# Editing a minibinder against a Phenylobacterium globin

A tryptophan in one helix of a Phenylobacterium globin marks the site considered here, a surface of nonpolar side chains, exposed backbone and a few basic residues. The binder is a helical miniprotein of 86 residues.

Target sequence: MSQAADTAPKPITPYQALGEEVGVRALAEAFYDAMEREPSLAALRAMHGADLTPMKARLADFLIGWTGGPPVYSARHPGRPCVMSAHAPFPIGAEAASQWLACMKIALDEVGAEPALRKLLEPAFERMCQGLRSR

Starting binder: MEELYKILEEKKQELKDALQEARDAGIVKIYLDWPVKRSSIDLLDFVDYLIERKENGGDETIEELKKRIKEFHDQAMKEIKELLKQ

Modelled complex:
Amino acid sequence: MSQAADTAPKPITPYQALGEEVGVRALAEAFYDAMEREPSLAALRAMHGADLTPMKARLADFLIGWTGGPPVYSARHPGRPCVMSAHAPFPIGAEAASQWLACMKIALDEVGAEPALRKLLEPAFERMCQGLRSR
Amino acid sequence: MEELYKILEEKKQELKDALQEARDAGIVKIYLDWPVKRSSIDLLDFVDYLIERKENGGDETIEELKKRIKEFHDQAMKEIKELLKQ
């Protein structure tokens, strides 16, 4: 194991802290695995089709750019470069927003995100979830 | 919709002013860049989302949309202020 990482400055972005592309894709995988697994997330799960594989890729693409990595999502979705705008035709209820945040917190825990990193990310996820609610 | 983009520019300036105020006070801003940049981009994206909803037949008034933009922005400002207490 290289000792260079122990003497490097702290990560500049959450993308780097999550382990860059591999780590962010693992987070998206954990997110949808938790959604499929947890009965407490059933309302959120019901909003998705039977096969979550395309959603894992889409969430990962979004999170890569959102956490400070390359803008993969906008490059792959030129008509809808923003995840928020993709929700514009659909109202989001309080239950779905709450379950999305809970699901992401489970995923962050499962991939071992450091407490300091979660302190940065979770309020930003919560703000986004609350903004997407119709009320 | 021009009104919503004018509010966006106003709120982006408030984020810039908050960062500059902290710098002028001599606060060391380790790890503050991402939350501020993220908040600015999220605000733009949120305004685009609200406009898209209205164009897709949403019934919210401009005043209701202004209120939602303010609430979204105020949460981001609270996040930044909490980080400055570190």

Nothing here is measured: all structures and effects on binding are a model's predictions.

Initially, the binder's second helix places W34 and R38 against that tryptophan, target W66, and F46 and Y49 against target M84. Its third helix runs past target R127. Each variant is made from and compared with the baseline, the best design so far, and its edits are kept only if it improves on that design.

## F46Y + D48Q

For the F46Y + D48Q variant, the interface is predicted to bind worse. In the baseline, binder F46 rests on target M84 and G131, while D48 only grazes target S85. The variant cannot be placed reliably, so its contacts are unknown. Tyrosine's hydroxyl may suit this nonpolar spot poorly, though the glutamine could also contribute.

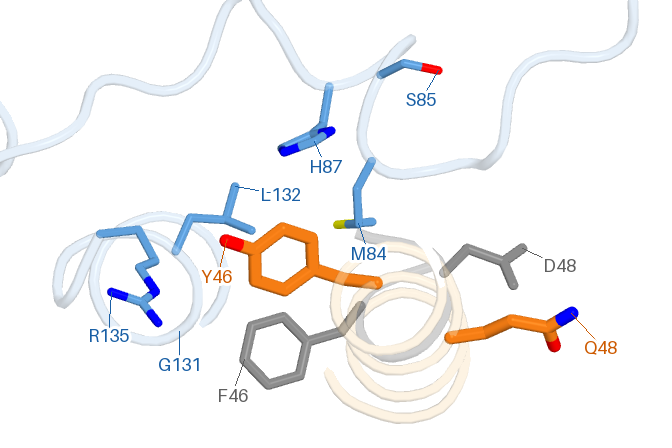
F46Y + D48Q near target M84, S85 and G131, with old side chains gray, new ones orange and target residues blue. Only one of the repeated predictions is pictured each time, with dashes for its possible hydrogen bonds; the discussion ignores those that don't recur across predictions.

## R38L + R53H

The R38L + R53H pair greatly weakens predicted affinity. Binder R38 lies against target W66 and hydrogen bonds to its backbone, and binder R53 leans on target A88. Both replacements are shorter, and leucine's side chain cannot hydrogen bond, but with no dependable pose neither edit can be singled out.

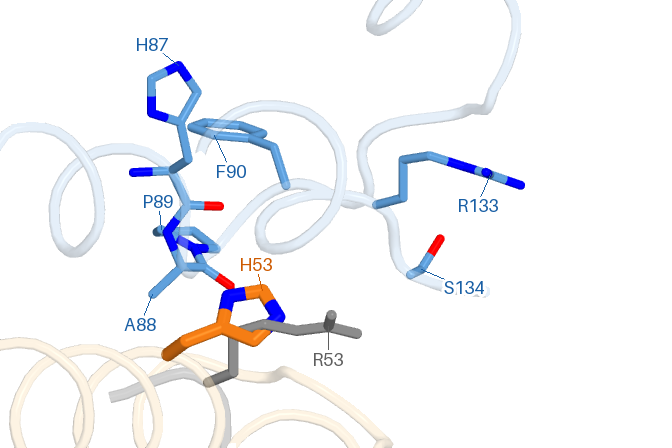
R53H near target H87, A88 and P89, with the variant laid onto the earlier pose.

## R38Q + D48S

Introduced into this binder, R38Q + D48S is a predicted improvement and becomes the baseline. Q38 stays against target W66 without the backbone hydrogen bond, which is evidently dispensable. S48 only brushes target S85, but nearby binder D45 gains hydrogen bonds to the backbone of target M84 and S85. A smaller, neutral neighbor may let D45 settle closer, although the credit belongs to the pair.

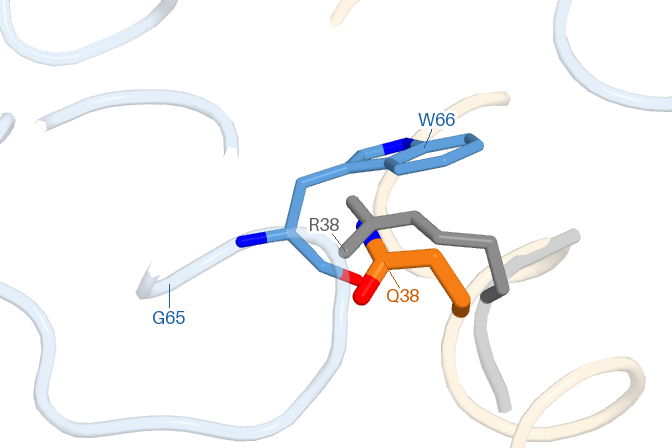
R38Q beside target G65 and W66.

## Y49Q + F72E

With Y49Q + F72E, the interface is expected to bind far worse, and its geometry is uncertain. Binder Y49 had covered target M84, S85, H87, A88 and L132, hydrogen bonding to the L132 backbone. F72, on the third helix, had met target M84, R127 and G131. Replacing both rings with flexible polar chains probably strips the cover from the methionine patch.

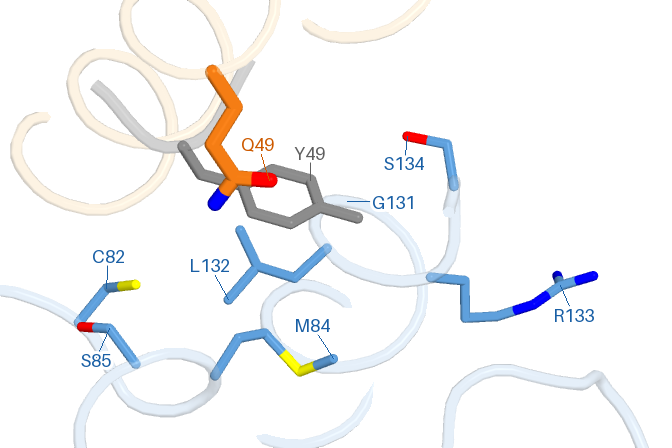
Y49Q near target M84, S85 and L132.

## F46Y + S48E

Predicted affinity falls sharply with F46Y + S48E, and no credible pose emerges. Tyrosine again replaces the phenylalanine facing target M84 and G131, which strengthens the suspicion that a hydroxyl fits badly there. Both tyrosine variants, however, also lengthen binder residue 48 beside target S85, so the explanations remain entangled.

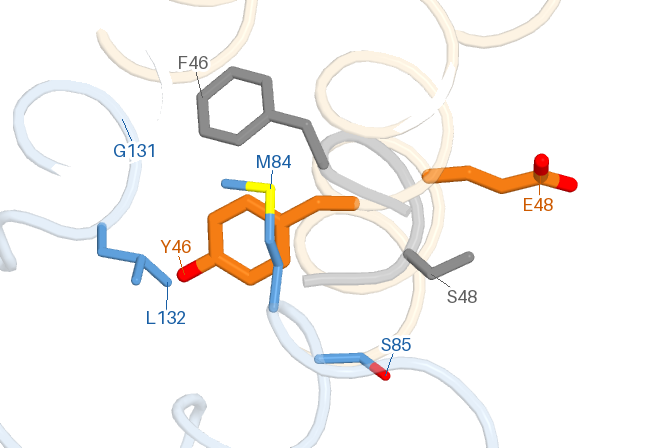
F46Y + S48E near target M84, S85 and G131, with the variant laid onto the earlier pose.

## E52R + N56R

In this binder, E52R + N56R is a large setback for modelled binding. Binder E52 had formed a salt bridge with target R80 and rested on A88, while N56 skimmed target A88 and P89. Neither arginine holds a lasting contact, although binder I30 now meets target P11. Repulsion from target R80 is a plausible cause.

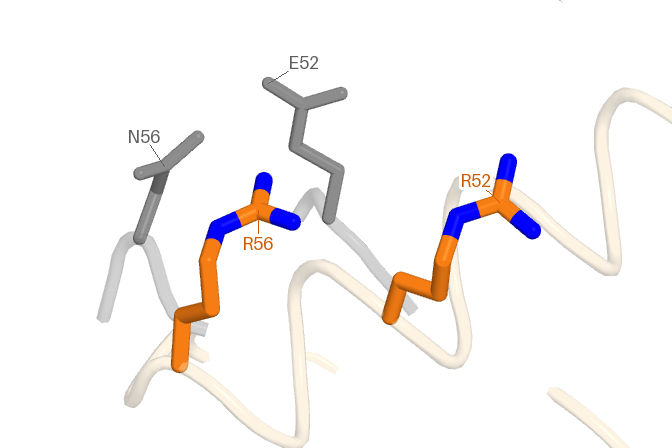
E52R + N56R, with the old binder laid onto the new pose and no target residue close enough to draw.

## S39T + E60N

The S39T + E60N variant is predicted to bind far worse. Binder S39 sits at the fringe of target R127, and loop residue E60 at the fringe of target R135. The variant has no trustworthy pose, and such faint original contacts do not explain so large a loss.

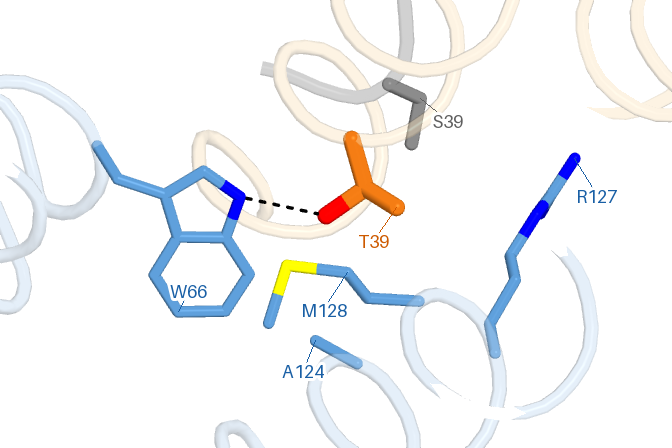
S39T near target W66, A124 and R127.

## D42Y + F46Q

D42Y + F46Q severely weakens computed affinity, leaving the binder's placement unresolved. Binder D42 had hydrogen bonded to target W66 and paired with target R127. Tyrosine removes that charge and adds bulk, while glutamine puts a polar amide where F46 covered target M84. Either mismatch could account for the result.

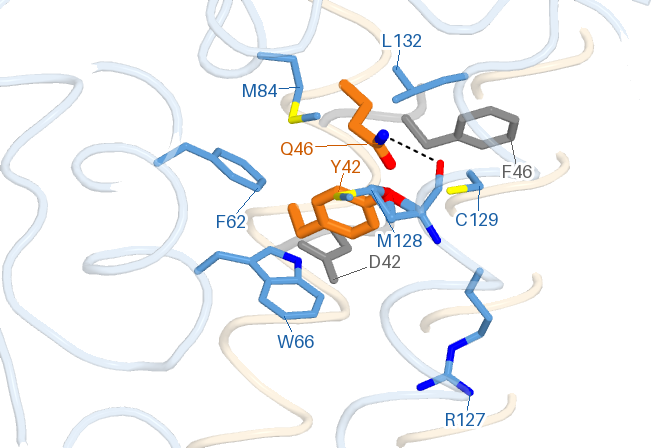
D42Y + F46Q near target W66, M84, R127 and M128.

## D42E + R68F

Introducing D42E + R68F is a major predicted setback, again without a reliable pose. Glutamate keeps the charge of binder D42 but lengthens its reach, possibly overshooting target W66. On the third helix, phenylalanine cannot supply the hydrogen bonds that R68 donates to the backbone of target G131 and R133. The two effects cannot be separated.

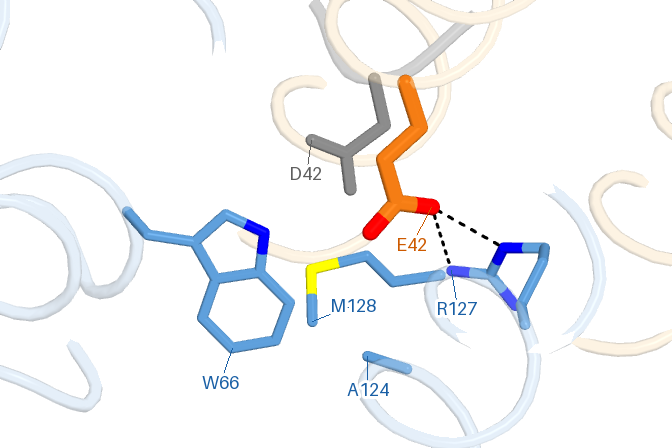
D42E near target W66, R127 and M128.

## L8G + I30P

For L8G + I30P, the interface is predicted to bind better, and this variant becomes the baseline. Position 8, in the binder's first helix, stays clear of the target. Loop residue I30 had no lasting contact, whereas the backbone of P30 hydrogen bonds to that of target I12. Proline may stiffen the loop in a useful shape, though its effect is not isolated.

Elsewhere, binder S39 gains a hydrogen bond to target R127, while D42 loses its salt bridge and D45 its bonds to the target backbone. In the new baseline, binder Y31 spreads across target I12, T13, P14, A17, A116, L117 and L120, and hydrogen bonds to target E114.

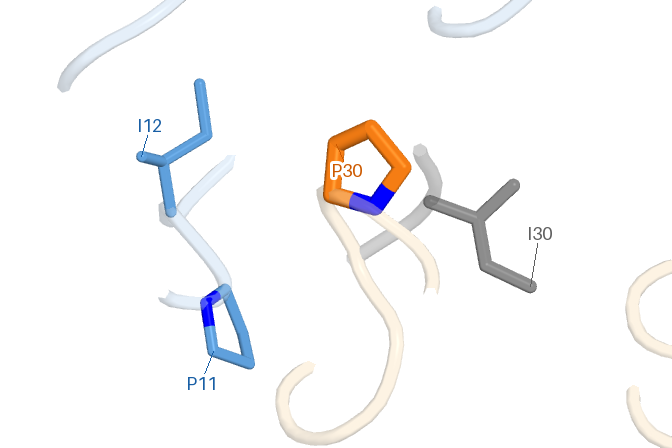
I30P beside target P11 and I12.

## F46V + E60L

F46V + E60L weakens predicted affinity. Binder V46 keeps target G131 but trades M84 for M128, and L60, previously out of contact, just reaches target S134. Binder W34 and F72 gain packing, while D33, D45 and Y49 lose some. The smaller side chain seems to let the interface shift, but the loop edit may equally carry the cost.

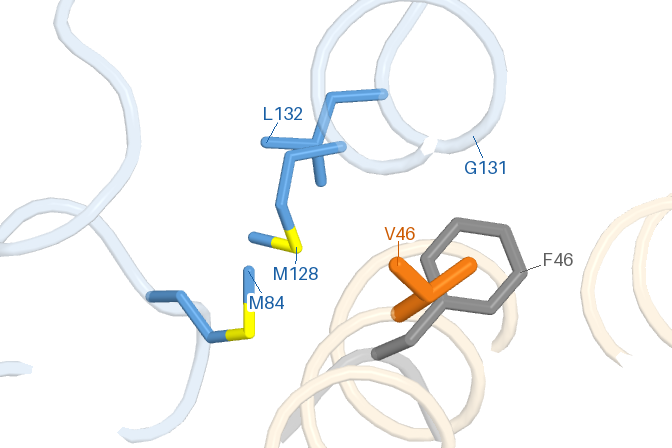
F46V near target M84, M128 and G131.

## F46V + E71D

Introduced together, F46V + E71D is about neutral for predicted binding, so the baseline stands. V46 touches only target G131, and binder residue 71 makes no steady contact in either form. Binder D45 leaves target C82 and M84, while W34 gains target A124 and R68 bonds to the backbone of target Q130. A smaller nonpolar residue can thus serve at 46, suggesting that E60L contributed to the preceding loss.

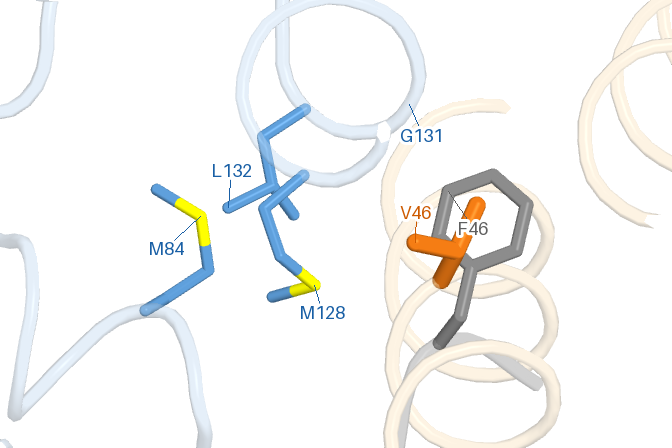
F46V near target M84, G131 and L132.

## Y31L + Y49A

For Y31L + Y49A, the modelled interface binds far worse. Binder L31 retains only target I12, T13 and L120. A49 still touches target M84 and S85, but loses A88, L132 and the hydrogen bond to the L132 backbone. New bonds from binder R53 to the backbone of target G131 and R133 apparently cannot make up for shrinking both tyrosines.

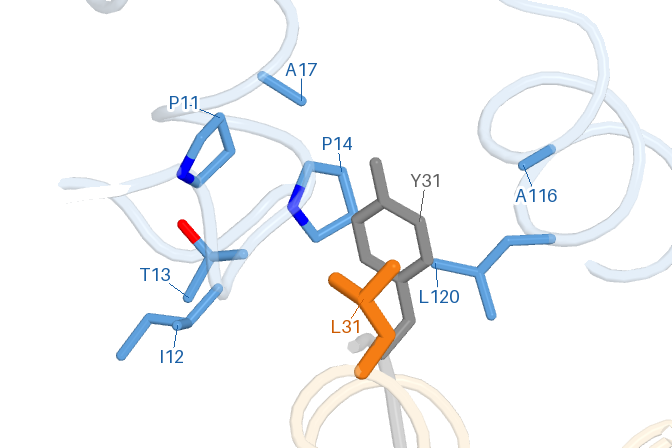
Y31L near target I12, T13, P14 and L120.

## R68Y + F72W

Expected affinity drops steeply with R68Y + F72W. Binder Y68 gives up the bonds to the backbone of target G131 and R133 and merely grazes R135. W72 rests on target R127 and bonds to its backbone, but leaves M84 and G131. The salt bridge between binder E52 and target R80 also disappears, suggesting that the bulky rings unsettle this end of the interface.

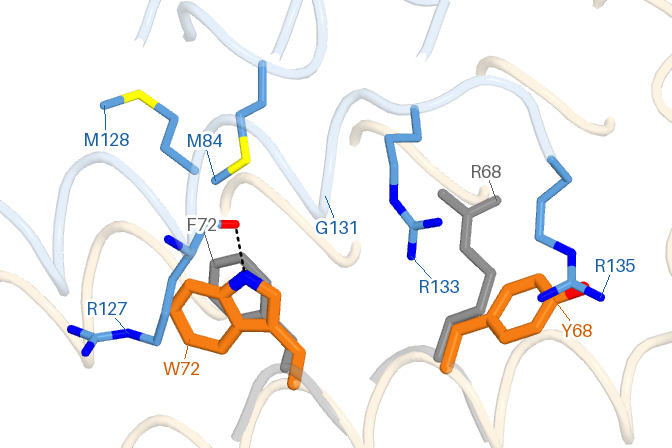
R68Y + F72W near target M84, R127, G131 and R133.

## Y31L + E60L

In this binder, Y31L + E60L is a setback for predicted binding. L31 holds only target I12 and L120, L60 makes no steady contact, and binder D45 loses target M84. The decline is milder than with Y31L + Y49A, which points to Y49 as important. Since E60L has now appeared in two weaker variants, Y31L cannot take the blame alone.

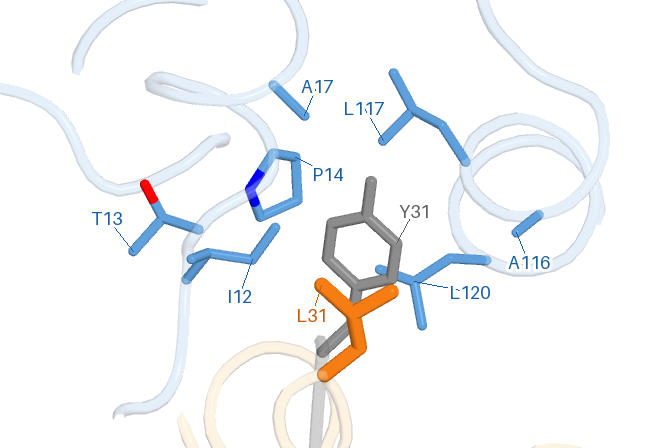
Y31L near target I12, L117 and L120.

## Y31V + Q38R

The Y31V + Q38R variant is predicted to bind about the same and is not kept. Binder V31 touches only target L120, and the hydrogen bonds of binder P30 and S39 vanish. In exchange, R38 regains the backbone of target W66, and binder D42 pairs with target R127 again. These gains may offset the losses; in this setting, at least, Y31 is replaceable.

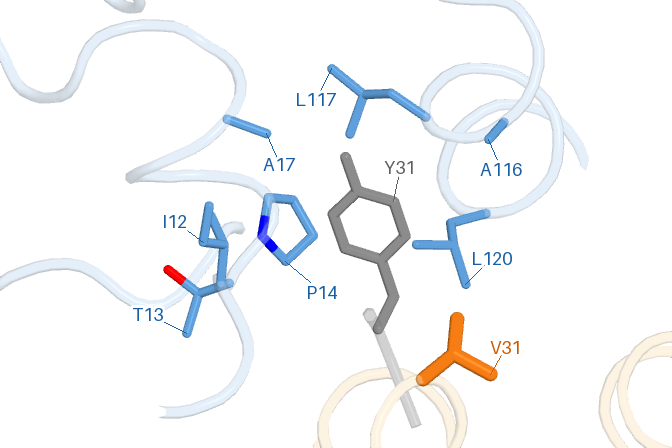
Y31V near target I12, P14 and L120.

## R23K + P35L

R23K + P35L improves predicted affinity and becomes the baseline. Position 23, in the binder's first helix, remains away from the target. L35 rests on target L120 as proline did, but may offer a better nonpolar fit and a more regular helix. Binder V28 gains target P9, W34 gains target T13, and E82 forms a salt bridge with target K119, although binder E79 stops packing against target R127. P35L is the likelier contributor, but it is not tested alone.

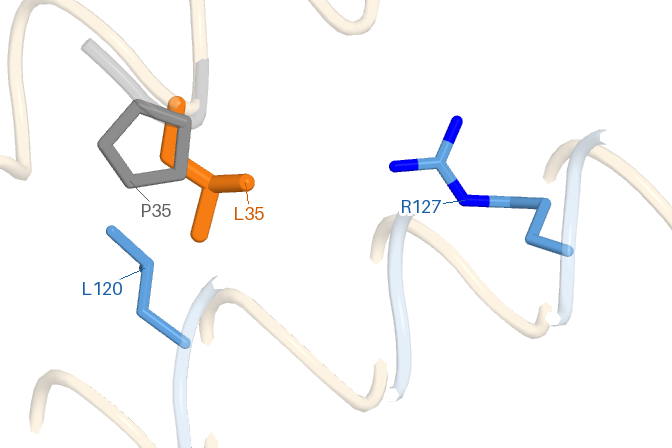
P35L near target L120 and R127.

## S39Y + D45S

Introduced into this baseline, S39Y + D45S is a predicted setback. Binder Y39 exchanges serine's hydrogen bond to target R127 for packing on A124 and R127, while S45 keeps target M84 but loses C82. Binder W34 slips off target L121, F72 leaves target G131, and the salt bridge to target K119 breaks. The added ring may push neighboring contacts apart.

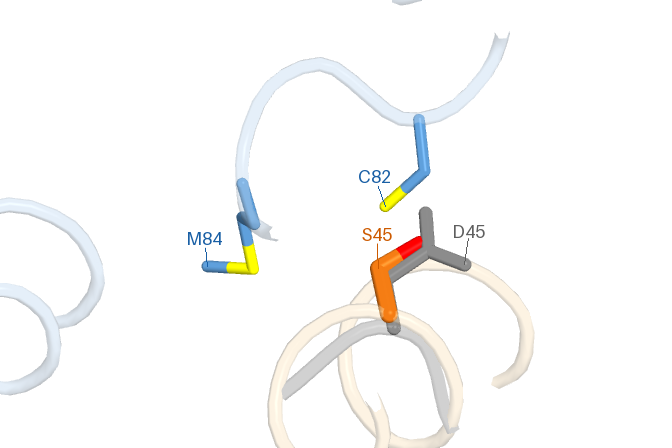
D45S beside target C82 and M84.

## W34I + D45G

With W34I + D45G, the interface is computed to bind far worse. Binder W34 had nestled among target T13, P14, W66, T67, L120 and L121, hydrogen bonding to the backbone of W66 and T67. Isoleucine retains only P14. G45 scarcely reaches target C82 and M84 and may loosen its helix. Binder Q38 and D42 gain polar contacts, but these probably cannot replace the indole's combination of bulk and hydrogen bonding.

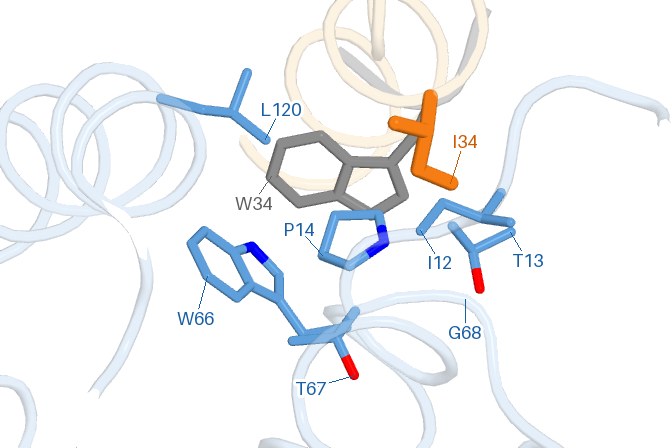
W34I near target P14, W66, T67 and L120.

## The resulting design

The best design is the R23K + P35L variant, which also carries R38Q + D48S and L8G + I30P. It is predicted to bind far better than the starting binder, with a confidently modelled interface.

Final binder: MEELYKIGEEKKQELKDALQEAKDAGIVKPYLDWLVKQSSIDLLDFVSYLIERKENGGDETIEELKKRIKEFHDQAMKEIKELLKQ

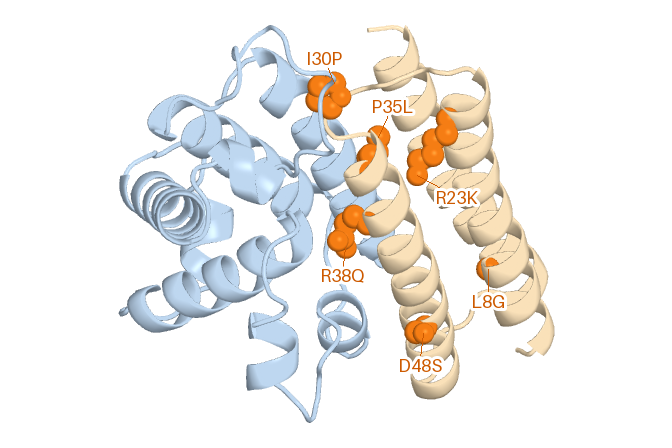
The final complex, with the target pale blue, the binder pale orange and side chains that differ from the start as orange spheres.

## What this target wants from a binder

Because the edits come in pairs, preferences at single positions are inferences. The predictions favor covering two nonpolar patches. Around target P14, W66 and L120, they favor tryptophan at binder position 34, supported by leucine at 35 and proline in the loop at 30. Tyrosine at 31 adds broad contact, though valine is tolerated alongside R38. Around target M84, G131 and L132, they favor tyrosine at binder 49, phenylalanine at 72 and a nonpolar residue at 46, where phenylalanine is retained and valine can suffice.

Among the binder's polar residues, the predictions favor aspartate at 42 for target W66 and at 45 beside target C82, glutamine or arginine at 38, and small serines at 39 and 48. Arginine at 68 bonds to exposed target backbone, while binder E52, E79 and E82 answer target R80, R127 and K119.

The predictions disfavor shrinking binder W34 or Y49, placing polar groups at 46 or 72, putting rings at 39, 42 or 68, and bringing positive charge against target R80. They also counsel caution at binder E60, since every variant that changes it fares worse despite its slight contact with the target.